# Reading an interface on a nucleic acid-binding protein

## The target and the starting binder

The target is a nucleic acid-binding protein from Armatimonadota, and the sequence shown may be only one domain of it.

Target sequence: MPTVIILDTGVLSNCVVPLNRGRSTNLSLAEACREWLADCEQNGATILVCAVAYYEALCEIERRQAVAQRTRLVTYCFQAGRFIPLNTSHLEAPAFLWAQARNVGLTTANDAALDGDVLLCAQVQSLGFTSTDYVVATTNTKHLSRFVNADEWQNISPTL

The binder is a minibinder, a single small protein of 94 residues.

Starting binder sequence: GRSAALAPLLPPLRRAIRYARDPRRFRRAFRRARREGEVTLDETGLAYAAYRLLSRALDRGDEERVEELLSNPEARRYLVQFARVILREERENG

Co-folded model of the target and the binder:
Amino acid sequence: MPTVIILDTGVLSNCVVPLNRGRSTNLSLAEACREWLADCEQNGATILVCAVAYYEALCEIERRQAVAQRTRLVTYCFQAGRFIPLNTSHLEAPAFLWAQARNVGLTTANDAALDGDVLLCAQVQSLGFTSTDYVVATTNTKHLSRFVNADEWQNISPTL
Amino acid sequence: GRSAALAPLLPPLRRAIRYARDPRRFRRAFRRARREGEVTLDETGLAYAAYRLLSRALDRGDEERVEELLSNPEARRYLVQFARVILREERENG
């Protein structure tokens, strides 16, 4: 397992949904994902959240007016130092990659899904990790693995 | 307290938990089970969570939590699936 785990929007969303209150008669995938992340951190992994994933998660939270989830998102991303802001000097490379993907992307998902995936990948690439230092944890690898080292979180061992 | 019917589940679960202390064993066993069509990706995540919850409860000696998990039909289903997949891997790969 790489020492850096970068969350896509889907995995980040699992971190902020409410837990079953006071008892759990059913396990949920969000709870399972949180258990996995907790084990990753306990075993020394660094969890990072790129600005694009935070933005996309926040968009859906604001659309649903989910005040408790908004508080959890902010706490998760900022109180633990996981958030990586966009650097203005790095915006040119992501914009160029985004444009290139669009110019050849007639075989990909709809434009909105491509836009988010490409922006996330461009931010990840701007961090300068080698392919053995990190993994992008996702709920679906579809377009991400074309650009970055990505896998579904259930496939990522939570130890070195 | 009438958990006597559930007590026979603990020895195989403890053995499976012991083997899965190396998380690479869990990953390898469940990847194989997925390739063979025995479990789904969702079931892998849920079996992982159920096993970790039970393992932590056992480590703390929290008998009420162990009984709660084993008495829950869904948690029990995933724990049984966890044990079956892990113990097969142990038998075949040492």

The site on the target has three neighboring parts. One is a loop that includes S24, T25, L27 and S28. Next comes a helix carrying L29, A32, E35, W36 and D39, which mixes nonpolar surface with acidic side chains. The third is the stretch near the C-terminus from E152 to T159, where polar residues such as Q154 and N155 sit close to P158.

The starting binder meets this site mostly with its helices 2 and 3. On helix 2, R27 and R34 hydrogen-bond to the target's N155. On helix 3, L41, L46 and Y48 supply contact surface, while R52 and R56 form salt bridges with the target's acidic residues. N72, in a loop, reaches the target's S24 and T25.

Every structure and every outcome here is computed, not measured, so real binding may differ. Each trial changes the template, meaning the best design so far, and is compared with it.

## Helices 2 and 3 against the target's helix and C-terminal stretch

Q: Trial 1 makes the mutation L41F, on the binder's helix 3. Pick the right word for the L41F variant's predicted binding: stronger or weaker?

A: Weaker, by prediction, so the starting design remains the template. L41 rests against the target's E152 and Q154. With F41 the model cannot place the complex with confidence, so there are no new contacts to read, and the cause stays open.

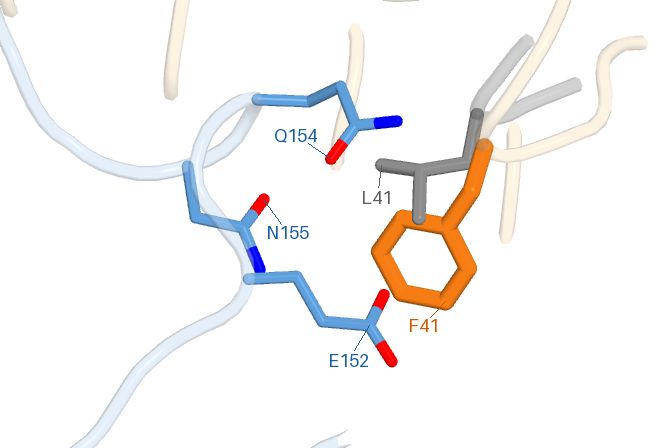
Close-up of L41F, with the old side chain in gray, the new one in orange and the target's E152, Q154 and N155 in blue. These views use one predicted model apiece and draw its polar contacts as dashes; the text counts only contacts that most of the models share.

Q: Trial 2 makes the mutation R27F, on helix 2. Does the R27F variant weaken or strengthen the predicted association of the binder with the target?

A: It strengthens it, in the model, and R27F joins the template. R27 hydrogen-bonds to the backbone of the target's N155. F27 gives that up and lies against Q154, I156, S157 and P158 instead. A likely reason is that an aromatic ring suits the nonpolar I156 and P158 better than a charged side chain does. Elsewhere, the binder's N72 gains a hydrogen bond to the target's N26.

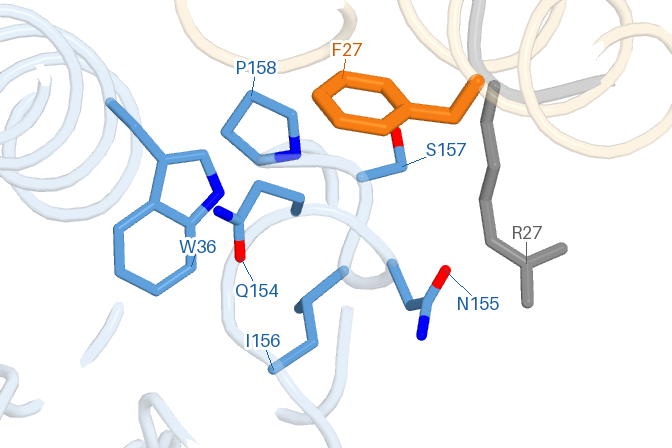
Close-up of R27F, with the target's W36, Q154, N155, I156, S157 and P158 drawn.

Q: Trial 3 makes the mutation Y48F, on helix 3. What happens to predicted binding in the Y48F variant?

A: It likely stays put, and the template keeps Y48. The tyrosine touches the target's W36 and P158 and hydrogen-bonds to D39. Phenylalanine has no hydroxyl, so that bond goes, as does the P158 contact, while W36 stays covered and E35 is newly touched. Around it, the binder's R52 gains a salt bridge with E35 and F27 reaches W36, but N72 loses its bond to N26. These gains and losses may roughly cancel.

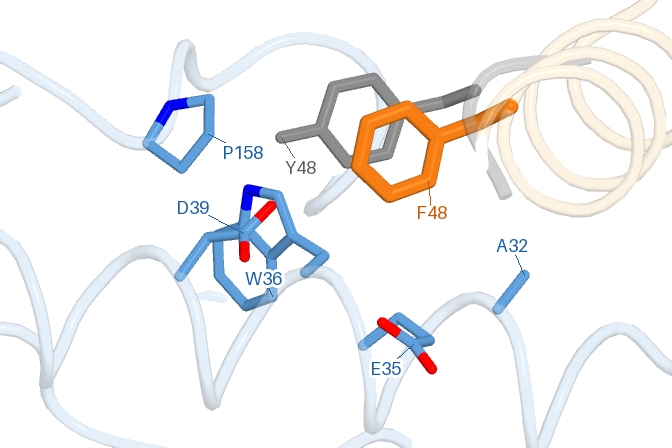
Close-up of Y48F, with the target's A32, E35, W36, D39 and P158 drawn.

Q: Trial 4 makes the mutation A50G, also on helix 3. Pick the right word for the A50G variant's predicted binding: stronger or weaker?

A: Neither; the prediction is about equal, and the template is unchanged. A50 only grazes the target's L27, and G50 does the same. Removing one small methyl group probably matters little where contact is already so slight. The binder's Y78 picks up L27, while Y48 lets go of P158.

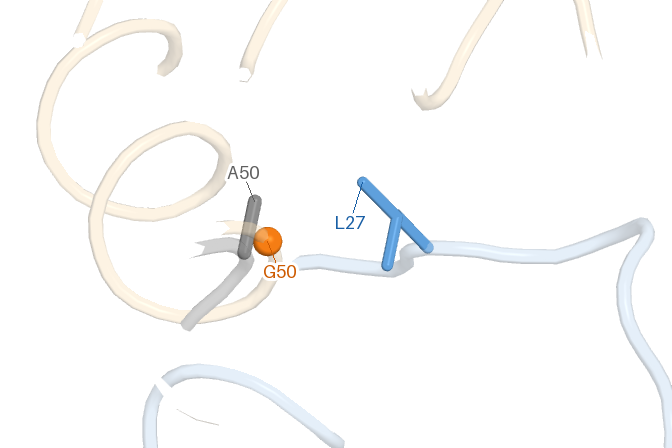
Close-up of A50G, with the target's L27 drawn.

Q: Trial 5 returns to L41F, now with F27 in the template. Does the L41F variant weaken or strengthen the predicted association?

A: It weakens it, according to the model, so L41 stays. This time the pose can be read. F41 still covers the target's E152 and Q154, adds N155, and its backbone hydrogen-bonds to Q154. The binder's F27 also reaches W36, and the backbone of R24 bonds to S157, though N72 loses N26. The contact list therefore does not explain the loss. The larger ring may simply fit less well than leucine.

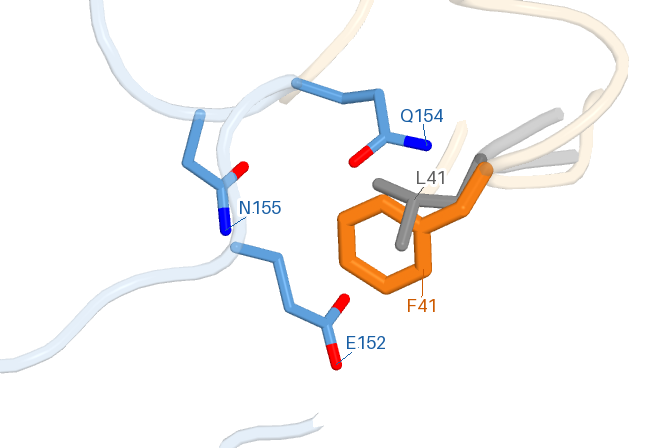
Close-up of L41F in the template carrying F27, with the target's E152, Q154 and N155 drawn.

## The binder's loop at 72 and the middle of helix 3

Q: Trial 6 makes the mutation N72D, in a binder loop. What happens to predicted binding in the N72D variant?

A: It likely goes up, and N72D joins the template. N72 touches the target's T25 and hydrogen-bonds to both T25 and N26. D72 keeps T25 but loses N26, so the contacts alone do not account for the gain. The new negative charge may help, since the target's loop also carries the positively charged R23, but no direct contact between the two appears.

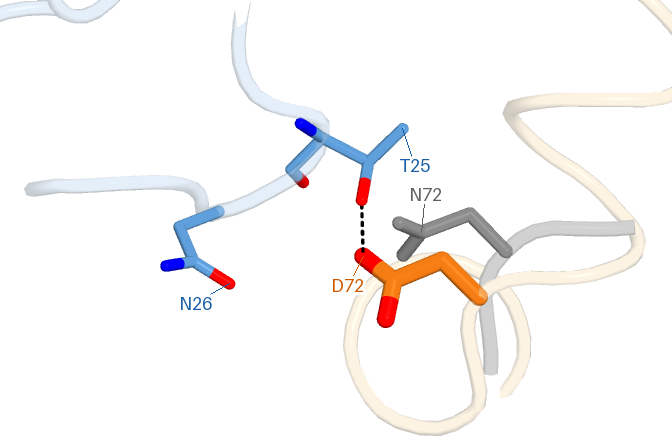
Close-up of N72D, with the target's T25 and N26 drawn.

Q: Trial 7 makes the mutation L46V, on helix 3. Pick the right word for the L46V variant's predicted binding: stronger or weaker?

A: Neither; it comes out about equal, and the template keeps L46. Leucine covers the target's L27, S28 and L29. The shorter valine loses S28 but holds on to L27 and L29. Keeping a nonpolar side chain against those two leucines is probably what preserves the prediction.

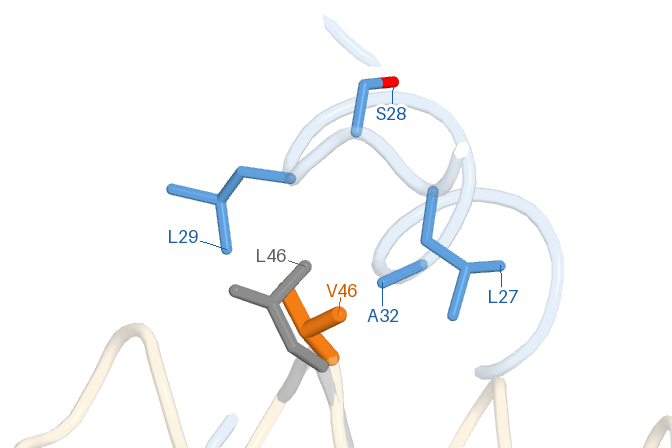
Close-up of L46V, with the target's L27, S28, L29 and A32 drawn.

Q: Trial 8 makes the mutation G45L, one residue earlier on the same helix. Does the G45L variant weaken or strengthen the predicted association?

A: It weakens it, and by a large margin in the model, so G45 stays. The glycine sits close to the target's L29, A32, W153 and Q154 with only light contact. With L45 the complex has no pose that can be trusted. Leucine is far bulkier than glycine, so crowding is a reasonable suspicion, though not something the model shows.

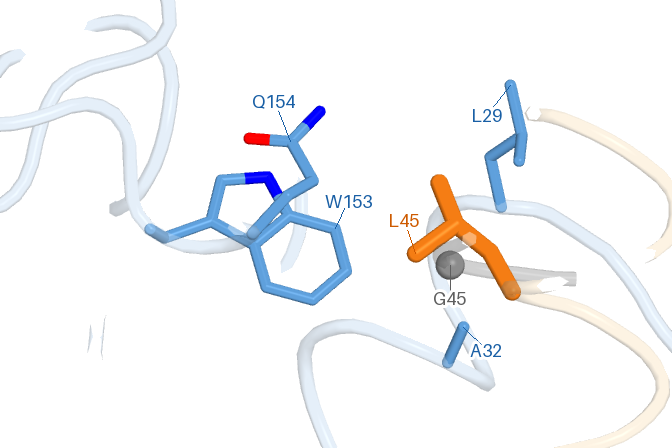
Close-up of G45L, with the target's L29, A32, W153 and Q154 drawn.

Q: Trial 9 makes the mutation L46P, at the position that took valine in trial 7. What happens to predicted binding in the L46P variant?

A: It likely goes down, and far down, so the template keeps L46. The leucine's contacts with the target's L27, S28 and L29 have no dependable replacement, because the pose with P46 is uncertain. Proline tends to disrupt a helix when placed within one, which probably hurts more here than the change in side-chain size.

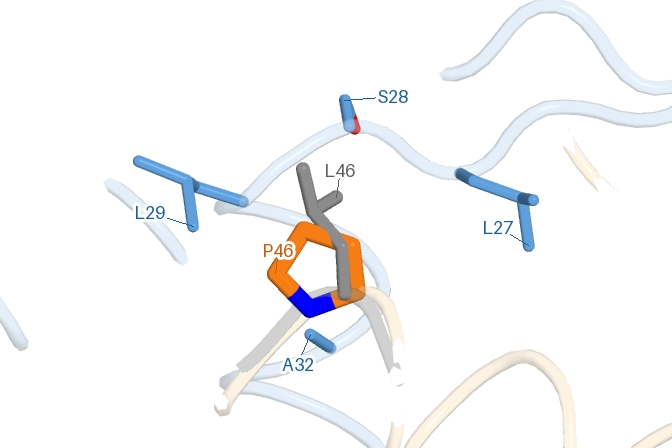
Close-up of L46P, with the target's L27, S28, L29 and A32 drawn.

Q: Trial 10 makes the mutation D72E, in the loop changed in trial 6. Pick the right word for the D72E variant's predicted binding: stronger or weaker?

A: Neither; the two are predicted to be about equal, and D72 stays in the template. D72 touches the target's T25 and hydrogen-bonds to it. E72 keeps the touch and loses the bond. Both side chains carry a negative charge, which may be why the longer one does about as well.

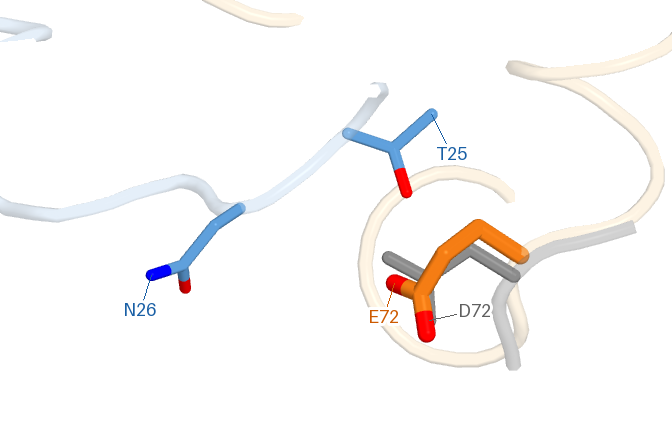
Close-up of D72E, with the target's T25 and N26 drawn.

## Returning to the target's C-terminal stretch

Q: Trial 11 makes the mutation L41Y, on helix 3. Does the L41Y variant weaken or strengthen the predicted association?

A: It weakens it, the model says, so L41 stays. Y41 keeps the leucine's contacts with the target's E152 and Q154, adds contact and a hydrogen bond to N155, and bonds to Q154 through its backbone. More contacts again come with a poorer prediction. As with phenylalanine, the size of the ring is a possible cause that the contacts do not confirm.

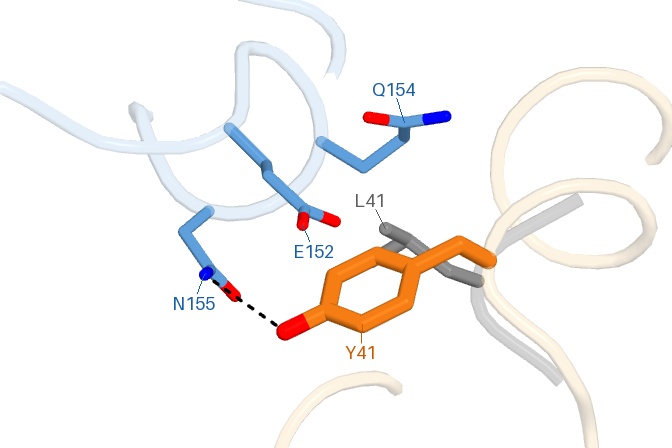
Close-up of L41Y, with the target's E152, Q154 and N155 drawn.

Q: Trial 12 makes the mutation R24K, on helix 2. What happens to predicted binding in the R24K variant?

A: It likely stays put, and the template keeps R24. Both the arginine and the lysine lie against the target's T159. The two are long and positively charged, so a similar result is plausible. Nearby, the binder's P23 gains T159, while D72 loses its hydrogen bond to T25.

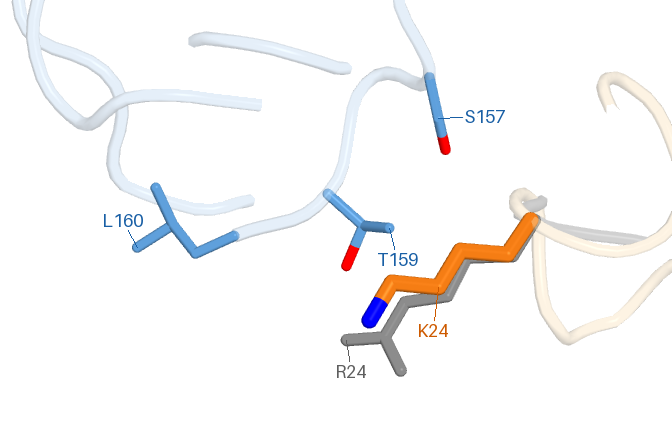
Close-up of R24K, with the target's S157, T159 and L160 drawn.

Q: Trial 13 makes the mutation F27W, at the helix 2 position changed in trial 2. Pick the right word for the F27W variant's predicted binding: stronger or weaker?

A: Weaker, by prediction, so F27 stays. The phenylalanine covers the target's Q154, I156, S157 and P158. Tryptophan gains W36 but loses I156, and the binder's P23 gains T159. Both side chains are aromatic, so the larger size of tryptophan is the likelier problem.

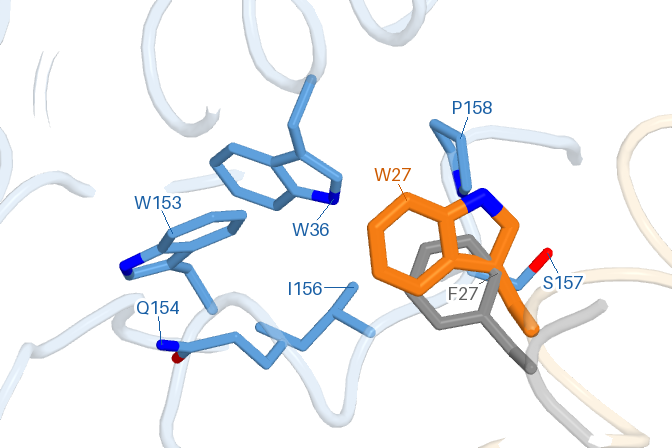
Close-up of F27W, with the target's W36, W153, Q154, I156, S157 and P158 drawn.

## Helix 4 and the target's helix

Q: Trial 14 makes the mutation R65Y, on helix 4. Does the R65Y variant weaken or strengthen the predicted association?

A: It strengthens it, in the model, and R65Y joins the template. R65 has only faint contact with the target's G22, S24 and T25. Y65 lies against G22, R23 and S24 and hydrogen-bonds to the backbone of S24. The change also removes a positive charge near the target's R23, which probably helps. The binder's D62 now forms a salt bridge with R23, although the binder's R60 comes close to it with like charge. The backbone of L41 gains a bond to Q154.

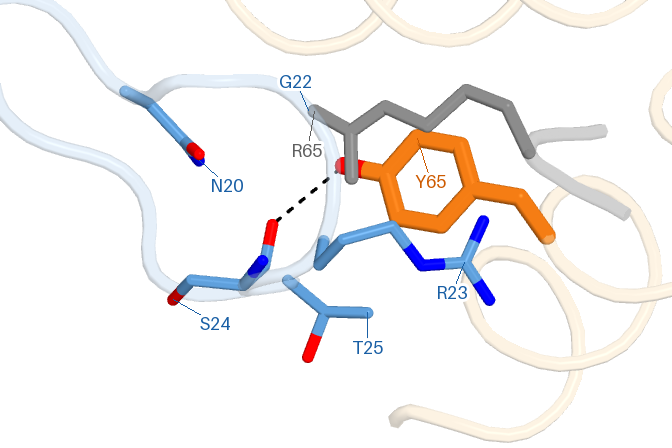
Close-up of R65Y, with the target's N20, G22, R23, S24 and T25 drawn.

Q: Trial 15 makes the mutation A49L, on helix 3. What happens to predicted binding in the A49L variant?

A: It likely goes up, and by a large margin, so A49L joins the template. A49 touches only the target's A32. L49 covers L27, E31, A32 and E35, and the binder's R52 now rests against E35. Some contacts are lost: A50 and Y78 leave L27, and L69 leaves T25. The larger nonpolar side chain probably more than makes up for them.

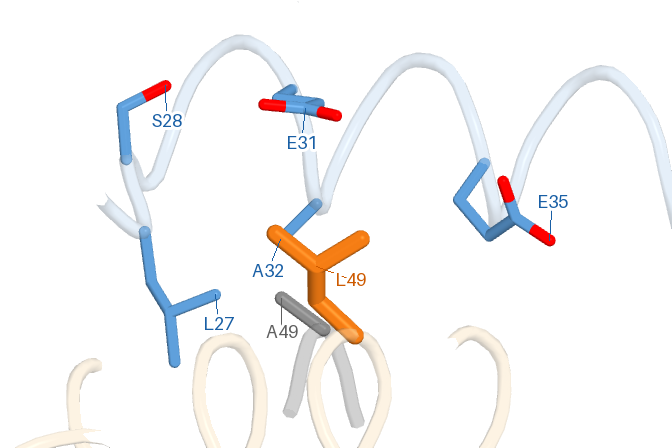
Close-up of A49L, with the target's L27, S28, E31, A32 and E35 drawn.

## The final design

The best design carries R27F, N72D, R65Y and A49L, and it is predicted to bind far better than the starting one, with a confident modelled interface.

Final binder sequence: GRSAALAPLLPPLRRAIRYARDPRRFFRAFRRARREGEVTLDETGLAYLAYRLLSRALDRGDEEYVEELLSDPEARRYLVQFARVILREERENG

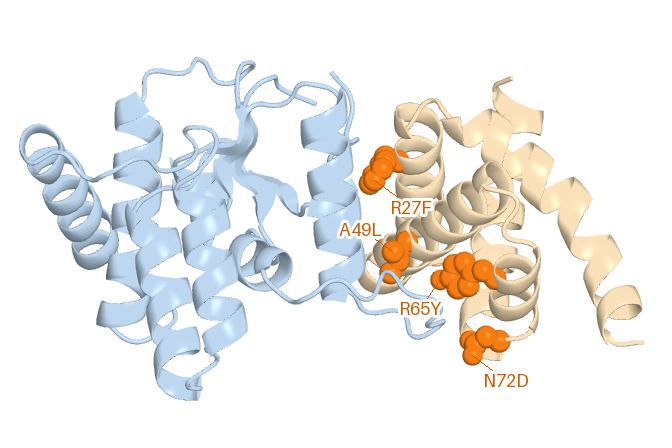
The whole final complex, with the target in pale blue, the binder in pale orange and the side chains that differ from the start as orange spheres.

## What this target wants from a binder

The predictions favor nonpolar side chains of the right size on helix 3. Leucine at 49 brings the largest gain, over the target's L27 and A32. Position 46 accepts leucine or valine against L27 and L29, but not proline. Position 41 favors leucine over phenylalanine or tyrosine, even though the rings make more contacts. Position 45 is best left as glycine, at least in preference to leucine.

On helix 2, position 27 favors phenylalanine against I156 and P158, with arginine and tryptophan both predicted to be weaker. Position 24 takes arginine or lysine equally well.

Near the target's R23, the predictions favor tyrosine over arginine at 65. In the final model D62, E64 and E68 all form salt bridges with R23, though none of the three is tested by mutation. At 72 an acidic residue is favored over asparagine, for reasons the contacts leave unclear.

Toward the target's acidic E35 and D39, R52 and R56 offer matching positive charge, also untested. Y48 bonds to D39, yet phenylalanine does about as well there, so that hydrogen bond does not look essential. The small residue at 50 also seems to matter little.

What to avoid, then, is bulk where the fit is close, proline within helix 3, and extra positive charge beside R23. A longer contact list is not by itself a sign of a better binder.